The target was a DUF47 family protein from Bacillus.

Target sequence: MDDVVKMNQFLESDLRMAIVEVICIEELARMLVRAVHEGDSERAENAIRDIRKSHNELNRLRENKRKFSDAMKIMEQSQSLTELIEKLERMF

Starting nanobody, numbered sequentially along the chain: QLQLVESGGGLVQAGGSMRLSCAASGSFGFYAMGWHRQAPGKQRELVAAIGTGLTVYDDSVKGRFTISRDNTKNTVYLQMNSLKVEDTAVYYCARIKGGAFYPEYWGQGTQVTVSS

Co-folded model of the target and the binder:
Amino acid sequence: MDDVVKMNQFLESDLRMAIVEVICIEELARMLVRAVHEGDSERAENAIRDIRKSHNELNRLRENKRKFSDAMKIMEQSQSLTELIEKLERMF
Amino acid sequence: QLQLVESGGGLVQAGGSMRLSCAASGSFGFYAMGWHRQAPGKQRELVAAIGTGLTVYDDSVKGRFTISRDNTKNTVYLQMNSLKVEDTAVYYCARIKGGAFYPEYWGQGTQVTVSS
């Protein structure tokens, strides 16, 4: 179950939310294929819009992980509190 | 328009088991479905969600609760084992719309009370 979403993309606190978005995308993809086969353009366009929303949310969650990882690297590399604060302010 | 009706709640002793059902007035075959719960004085929280083949659970219920669905009956289930007093809540069935992670439709809820 957790293997459907690579663990290193997200913070642990975001993992459940990310999995829900993946579940939503899978269901919407099935709906899109059916709508295309039936010639239901409105339902197909709605599915595409909703997939984009879920994809955007996944990207936002991935960005949380990237920001955390970058901050940890800065903490490990900084030689002083002043240097640390300056570097972190540039990130955020 | 989809209507969701939860059933199966009630009073149960800690350590016991209970199965909740959620009947839908229409098809939910291509939708993510979920169970949420709201304890007194707390916000409603996701307990479990299910799609066609994937499930996800809140950490507090993993290993104790199982979500399942039967699309031929338009029904979603929540099997709850090893119940604890902290599981006491109103349980809601929902159809989940992603992107903002908020349910699109809610049922009326069914009370689950776990006594010590």

All structures and outcomes were computed rather than measured, with effects on binding inferred from the predicted interfaces.

## Design 1: F101M

In the starting binder, which served as the first template, F101 of CDR3 rested against target V20. Following F101M, the binder was predicted to bind more tightly, and it became the new template. The methionine lay against target K53 instead. In CDR2, V56 gained contact with target I23, and D59 formed a salt bridge with target R16. The flexible side chain may have let the whole binder settle more favorably.

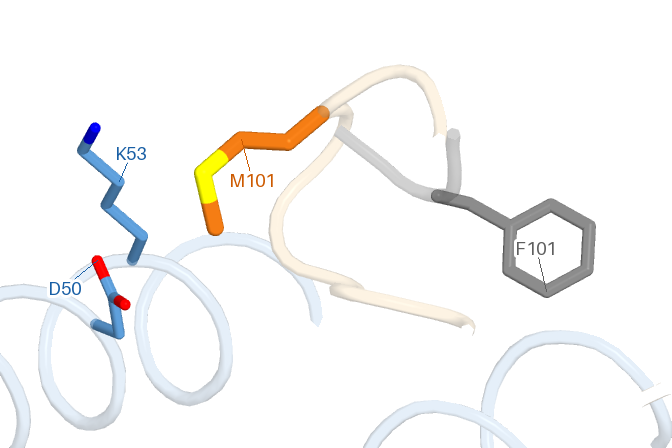
F101M near target D50 and K53, with the old binder laid onto the new pose, the old side chain gray, the new one orange and target residues blue. Each close-up shows one of several predicted models, with close polar atoms joined by dashes; some don't hold up in repeat predictions, and the text doesn't count them.

## Design 2: T55R/K97W/A100H

Binder T55 had grazed target M1, I19 and I23, while K97 lay near target C24 and S54, and A100 near target E21 and E57. The binder bearing T55R/K97W/A100H was predicted to engage the target far less tightly than the template. It could not be placed reliably, so its contacts were unknown. Crowding by the larger side chains was plausible, but no single mutation could be blamed.

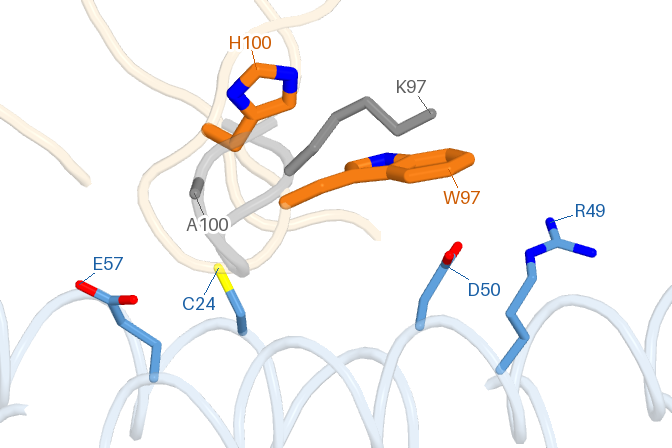
K97W and A100H with target C24, R49, D50 and E57.

## Design 3: T52S/G53T/Y102A

In CDR2, T52 had hydrogen-bonded to target E27 through backbone and side chain and leaned on target R30. Binder G53 and Y102 had no steady partners. The T52S/G53T/Y102A variant was expected to bind more avidly and became the template.

S52 kept the bonds to target E27 and hydrogen-bonded to R30, while T53 met target E26 with both packing and a hydrogen bond. Binder L54 and V56 lost contact with target E26 and I23, respectively. Small hydroxyl side chains probably suited this charged stretch of helix, although the gain belonged to the mutations as a group.

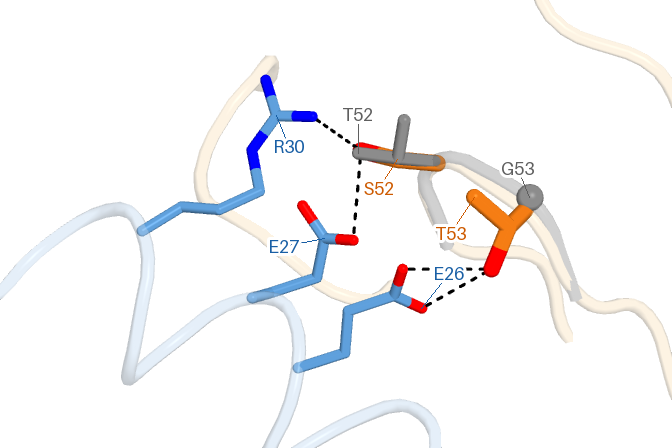
T52S and G53T beside target E26, E27 and R30.

## Design 4: V56I/Y57R/D58I

Binder V56 had rested on target R16 and I19, Y57 had brushed R16, and D58 had formed a salt bridge with it. With V56I/Y57R/D58I, the modelled binder held the target less firmly. I56 kept the same partners, R57 remained peripheral, and I58 touched target R16 without pairing with its charge. Removing an acid and adding a base beside that arginine was the likely cost.

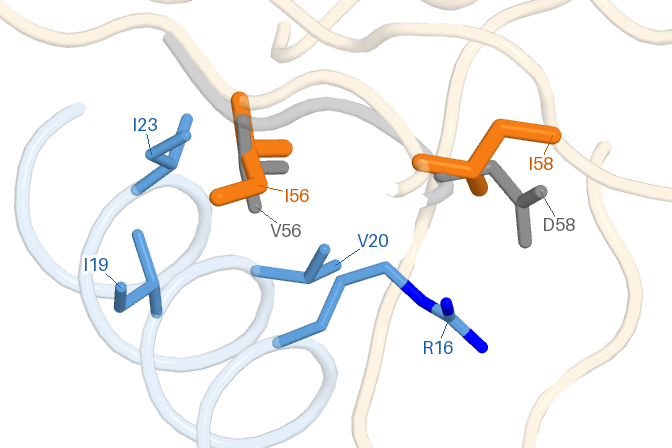
V56I and D58I with target R16, I19, V20 and I23.

## Design 5: G29A/G51I/M101L

Binder G29 had lightly touched target E27, G51 had lain near target I23 and E27, and M101 had rested on target D50 and K53. In the prediction, G29A/G51I/M101L seemed to hurt binding severely. No dependable arrangement of the complex emerged. One possibility was that a branched side chain at binder position 51 disturbed the adjacent hydrogen-bonding residues, but that mutation was not tested alone.

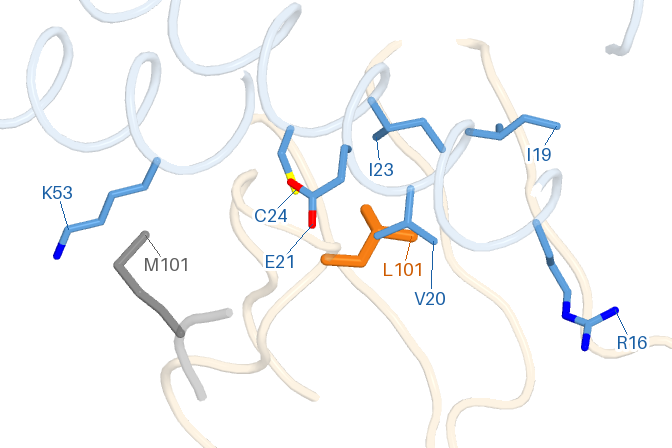
M101L, with the variant laid onto the earlier design's pose, among target R16, I19, V20, E21, I23, C24 and K53.

## Design 6: A100G

The methyl group of binder A100 had lain against target E57. A100G was computed to be binding-neutral, and the template was retained. G100 made a backbone hydrogen bond to target E21, and binder D58 packed against target R16. However, binder A32 lost target C24, and M101 lost target D50 and K53. The gains and losses apparently cancelled.

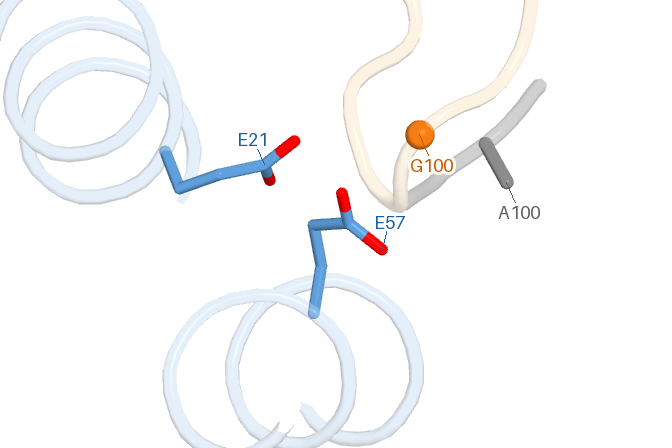
A100G with target E21 and E57.

## Design 7: G29E/A100G/M101I

In the template, G29 skimmed target E27, A100 met target E57, and M101 met target D50 and K53. Following G29E/A100G/M101I, the binder was predicted to bind about as tightly as before. E29 formed salt bridges with target R30 and R34, and the G100 backbone bonded to target E21. I101 only grazed target K53, and binder A32 left target C24. Lost packing may have offset the new charge pairs.

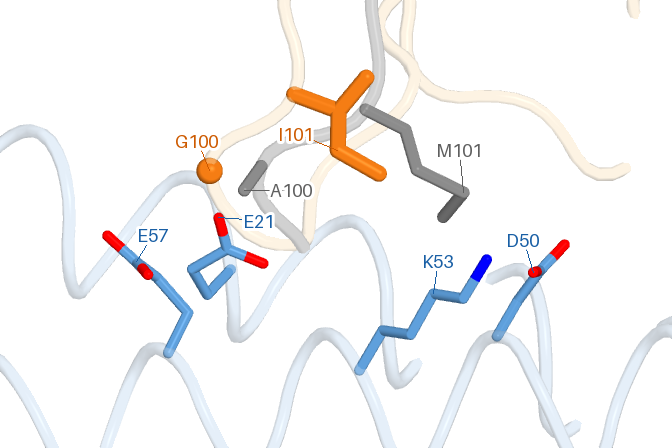
A100G and M101I with target E21, D50, K53 and E57.

## Design 8: F30S/T55R/M101D

F30 of CDR1 had lain across target R30, M31 and R34. Binder T55 had skirted target I19 and I23, and M101 had contacted target D50 and K53. The F30S/T55R/M101D variant was expected to bind about as well as the template.

S30 retained only target M31, and R55 scarcely reached target I23. D101 paired with target K53 but sat near the like charge of target D50, so attraction and repulsion may have balanced. The tolerance of T55R here suggested that the CDR3 mutations had caused the loss in design 2.

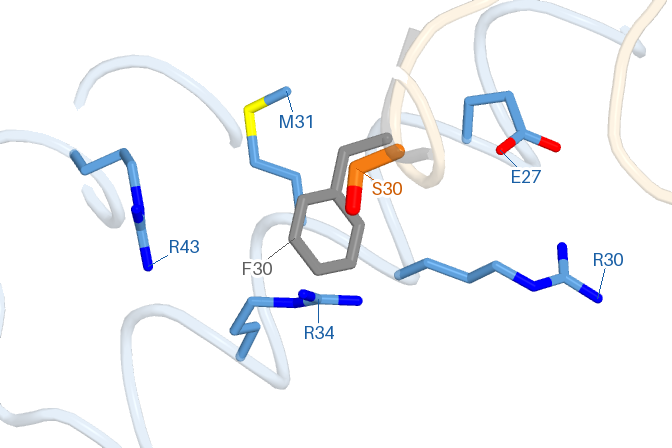
F30S with target E27, R30, M31, R34 and R43.

## Design 9: F28I

F28 of CDR1 had made no persistent contact with the target. With F28I, the modelled binder held the target about as firmly. I28 also found no partner, and although binder M101 lost target D50, exchanging hydrophobic residues outside the contact surface appeared to matter little.

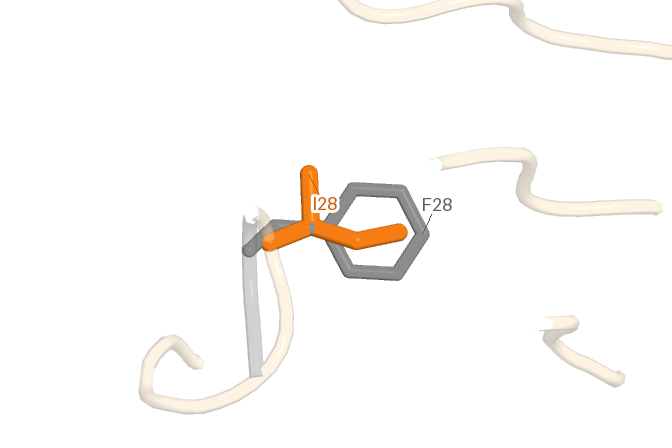
F28I, with no target residue close enough to be drawn.

## Design 10: T55I

Binder T55 had made only glancing contact with target I19 and I23. T55I seemed not to matter for predicted binding. The isoleucine merely brushed target I23, so its extra hydrophobic surface probably went largely unburied.

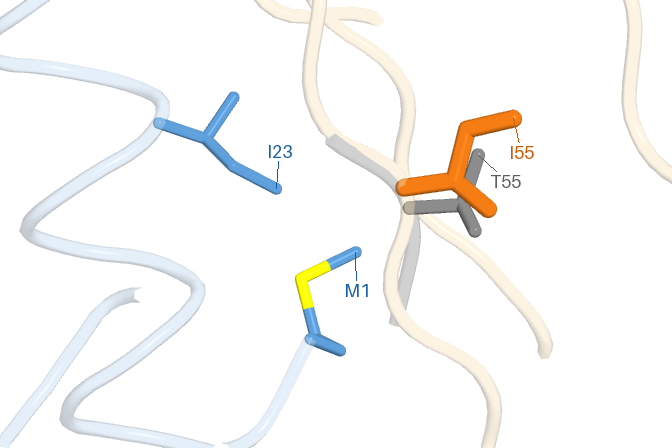
T55I with target M1 and I23.

## Design 11: Y57E

Y57 of CDR2 had lain just within reach of target R16. For this binder, Y57E was computed to be neutral. E57 remained marginal and formed no salt bridge, which suggested that a complementary charge offered little unless it was positioned to pair.

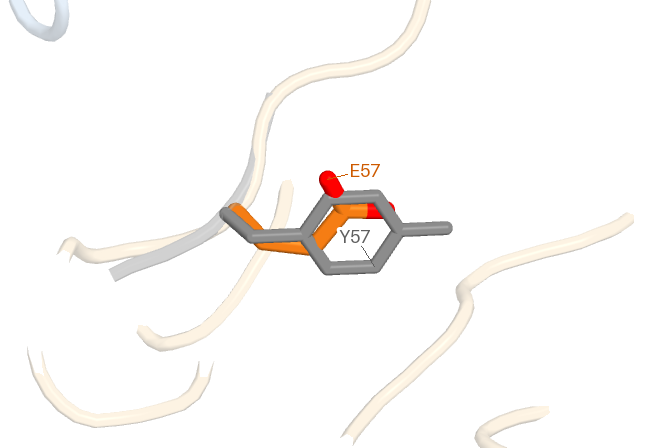
Y57E, with no target residue near enough to be shown.

## Design 12: T53S/A100G/M101P

Binder T53 had packed against and hydrogen-bonded to target E26, while A100 touched target E57 and M101 touched target D50 and K53. Following T53S/A100G/M101P, the binder was predicted to bind less tightly.

S53 kept the hydrogen bond, but P101 had no steady partner and G100 lacked the bond to target E21 seen in earlier variants. Binder A32 lost target C24, and binder K97 approached the like charge of target K53. Since A100G alone had been neutral, proline may have constrained CDR3 unfavorably, although its effect was not isolated.

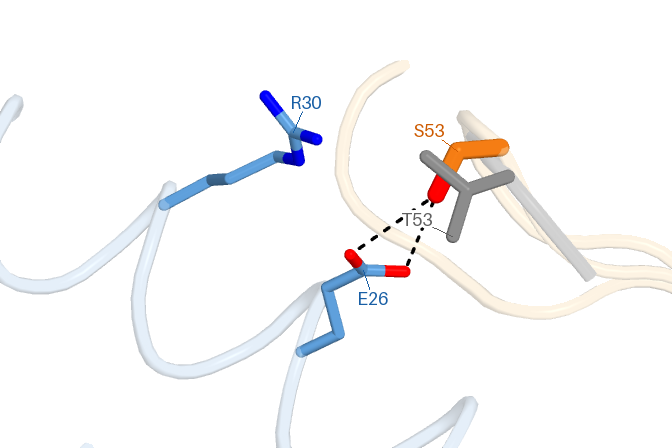
T53S with target E26 and R30.

## Design 13: G29E/F30G/T53G

Binder G29 had bordered target E27, F30 had covered target R30, M31 and R34, and T53 had bonded to target E26. The binder bearing G29E/F30G/T53G was predicted to engage the target about as tightly as the template. G30 made only faint contacts and G53 no steady ones. However, E29 gained a backbone hydrogen bond with target R34, and binder L54 regained target E26, which perhaps compensated for the missing side chains.

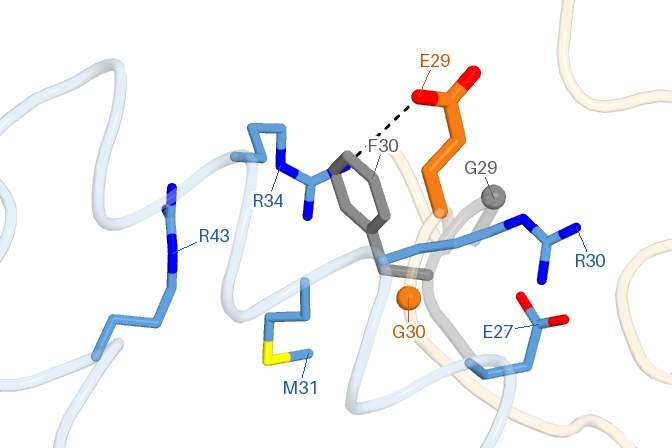
F30G and G29E with target E27, R30, M31, R34 and R43.

## Design 14: S52Q

The hydroxyl of binder S52 had hydrogen-bonded to target E27 and R30. The S52Q variant was expected to bind less avidly than the template. Q52 kept the backbone bond to target E27 and lay against R30, but the side-chain hydrogen bonds disappeared. Glutamine was probably too long to place its polar group where serine and threonine had placed theirs.

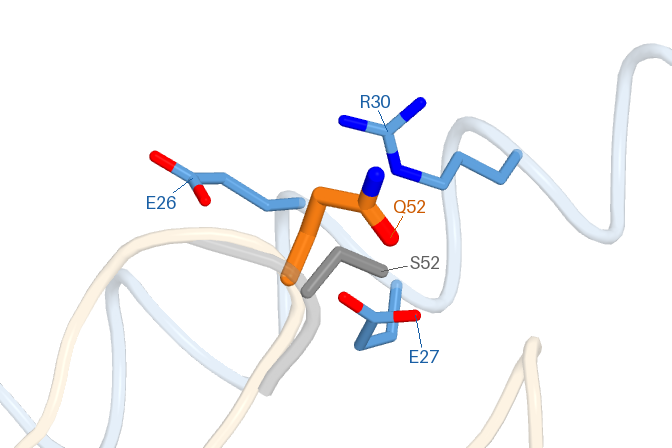
S52Q beside target E26, E27 and R30.

## Design 15: F28I/G29E/A100G

Binder F28 had lacked a steady partner, G29 had grazed target E27, and A100 had rested on target E57. With F28I/G29E/A100G, the modelled binder held the target more firmly, and it became the template.

I28 still made no steady contact, E29 formed a salt bridge with target R34, and the G100 backbone bonded to target E21. Binder G99 gained a backbone hydrogen bond to target S54, and framework L46 met target R16. Binder A32 lost target C24, and M101 lost target D50 and K53. The added polar bonds may have outweighed the lost packing. Each mutation had already appeared in a neutral design, so the benefit seemed to depend on the combination.

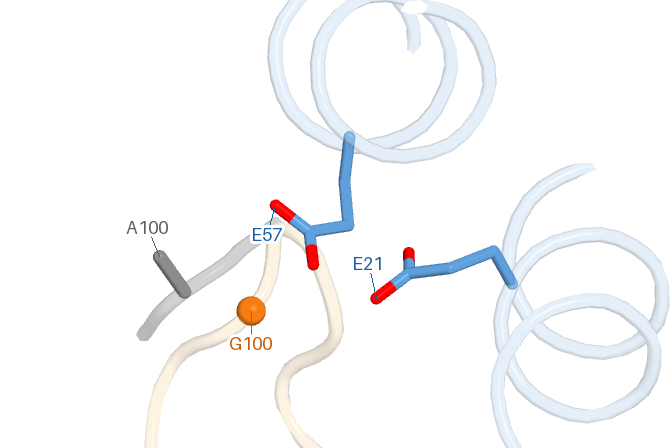
A100G near target E21 and E57.

## Design 16: F30E/G51R/S52Q

In the new template, F30 spanned target R30, M31 and R34, G51 lay near target I23 and E27, and S52 bonded to target E27 and R30. F30E/G51R/S52Q seemed to hurt predicted binding greatly. The complex was too uncertain for contacts to be assigned. S52Q had already been unfavorable alone, and a large residue replacing G51 may have added crowding, as suspected in design 5.

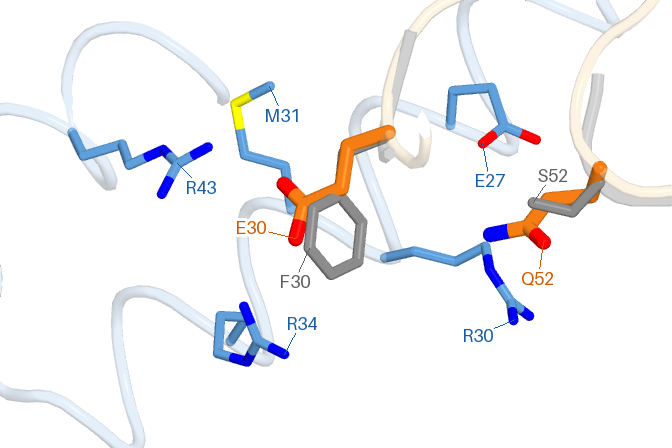
F30E and S52Q, with the variant laid onto the earlier design's pose, near target E27, R30, M31, R34 and R43.

## Design 17: T53L/V56W/I96V

Binder T53 had hydrogen-bonded to target E26, V56 had nestled against target R16, I19 and I23, and I96 had brushed target V20 and C24. T53L/V56W/I96V was computed to hinder binding. L53 lost the hydrogen bond, W56 kept target R16 and I19 but lost I23, and V96 settled against target C24. Binder L46 also parted from target R16. A nonpolar leucine beside acidic residues, an oversized tryptophan, or both could have been responsible.

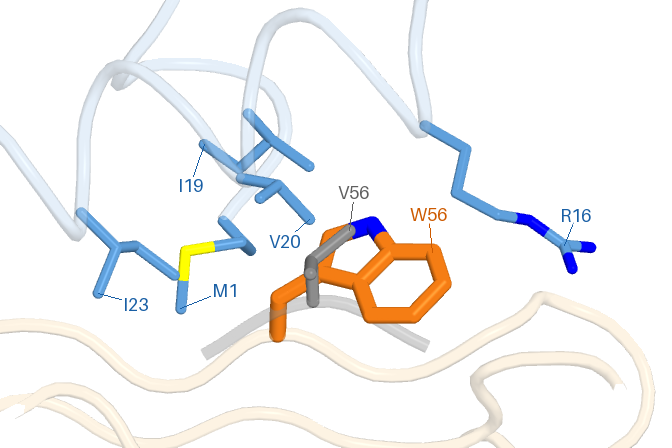
V56W with target M1, R16, I19, V20 and I23.

## Design 18: T53S

Binder T53 had engaged target E26 through both packing and a hydrogen bond. Following T53S, the binder was predicted to bind about as tightly as the template, which was retained. S53 preserved the hydrogen bond without the packing, so the threonine methyl appeared dispensable. This strengthened the suspicion that proline had been the liability in design 12.

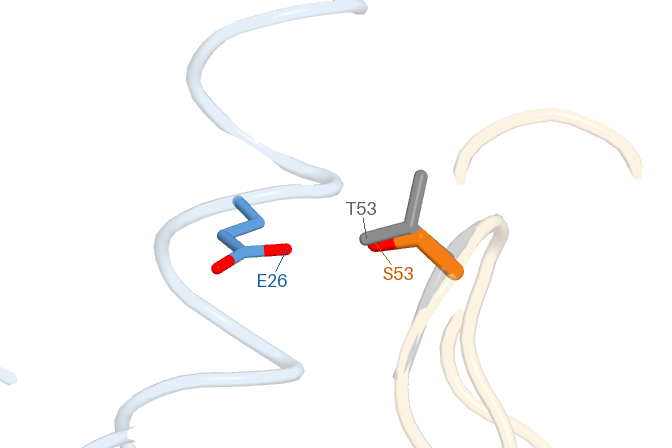
T53S beside target E26.

## What the predictions favored

The best binder overall was design 15, which carried F28I/G29E/T52S/G53T/A100G/F101M/Y102A. It was predicted to bind far better than the starting nanobody, with a confidently modelled interface.

Final sequence: QLQLVESGGGLVQAGGSMRLSCAASGSIEFYAMGWHRQAPGKQRELVAAIGSTLTVYDDSVKGRFTISRDNTKNTVYLQMNSLKVEDTAVYYCARIKGGGMAPEYWGQGTQVTVSS

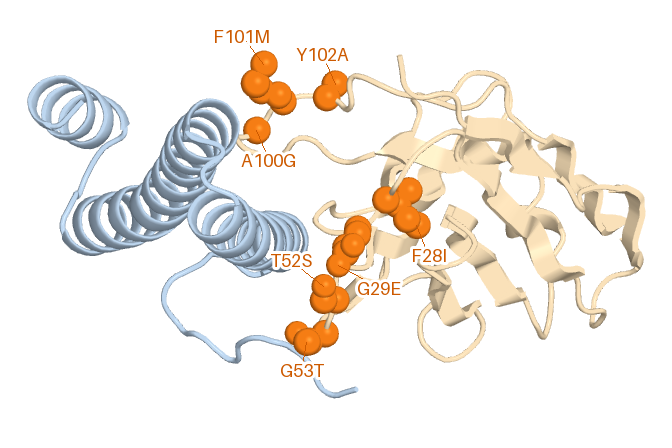
The whole final complex, with the target pale blue, the binder pale orange and side chains that differ from the start as orange spheres.

The predictions favored a CDR2 matched to the target helix running from R16 to R30. Binder positions 52 and 53 suited small hydroxyl side chains, which bonded to target E26, E27 and R30. Moderately sized hydrophobic residues, L54 and V56, covered target V4, I19 and I23. An acid at binder position 58 paired with target R16, with framework L46 alongside.

In CDR1, E29 paired with target R34, while F30 and Y31 covered target M31, although smaller residues at position 30 were tolerated in combinations. In CDR3, glycines at 99 and 100 supplied backbone hydrogen bonds to target E21 and S54. Methionine was preferred to phenylalanine at binder position 101, despite having no steady contact in the final complex. Positions 55 and 57 were indifferent to the single mutations tried.

The predictions disfavored glutamine at binder position 52. They also disfavored combinations that put bulk at 51, enlarged 97 and 100, introduced proline at 101, joined leucine at 53 with tryptophan at 56, or removed the acid and added a base beside target R16, although the individual mutations behind those losses were not isolated.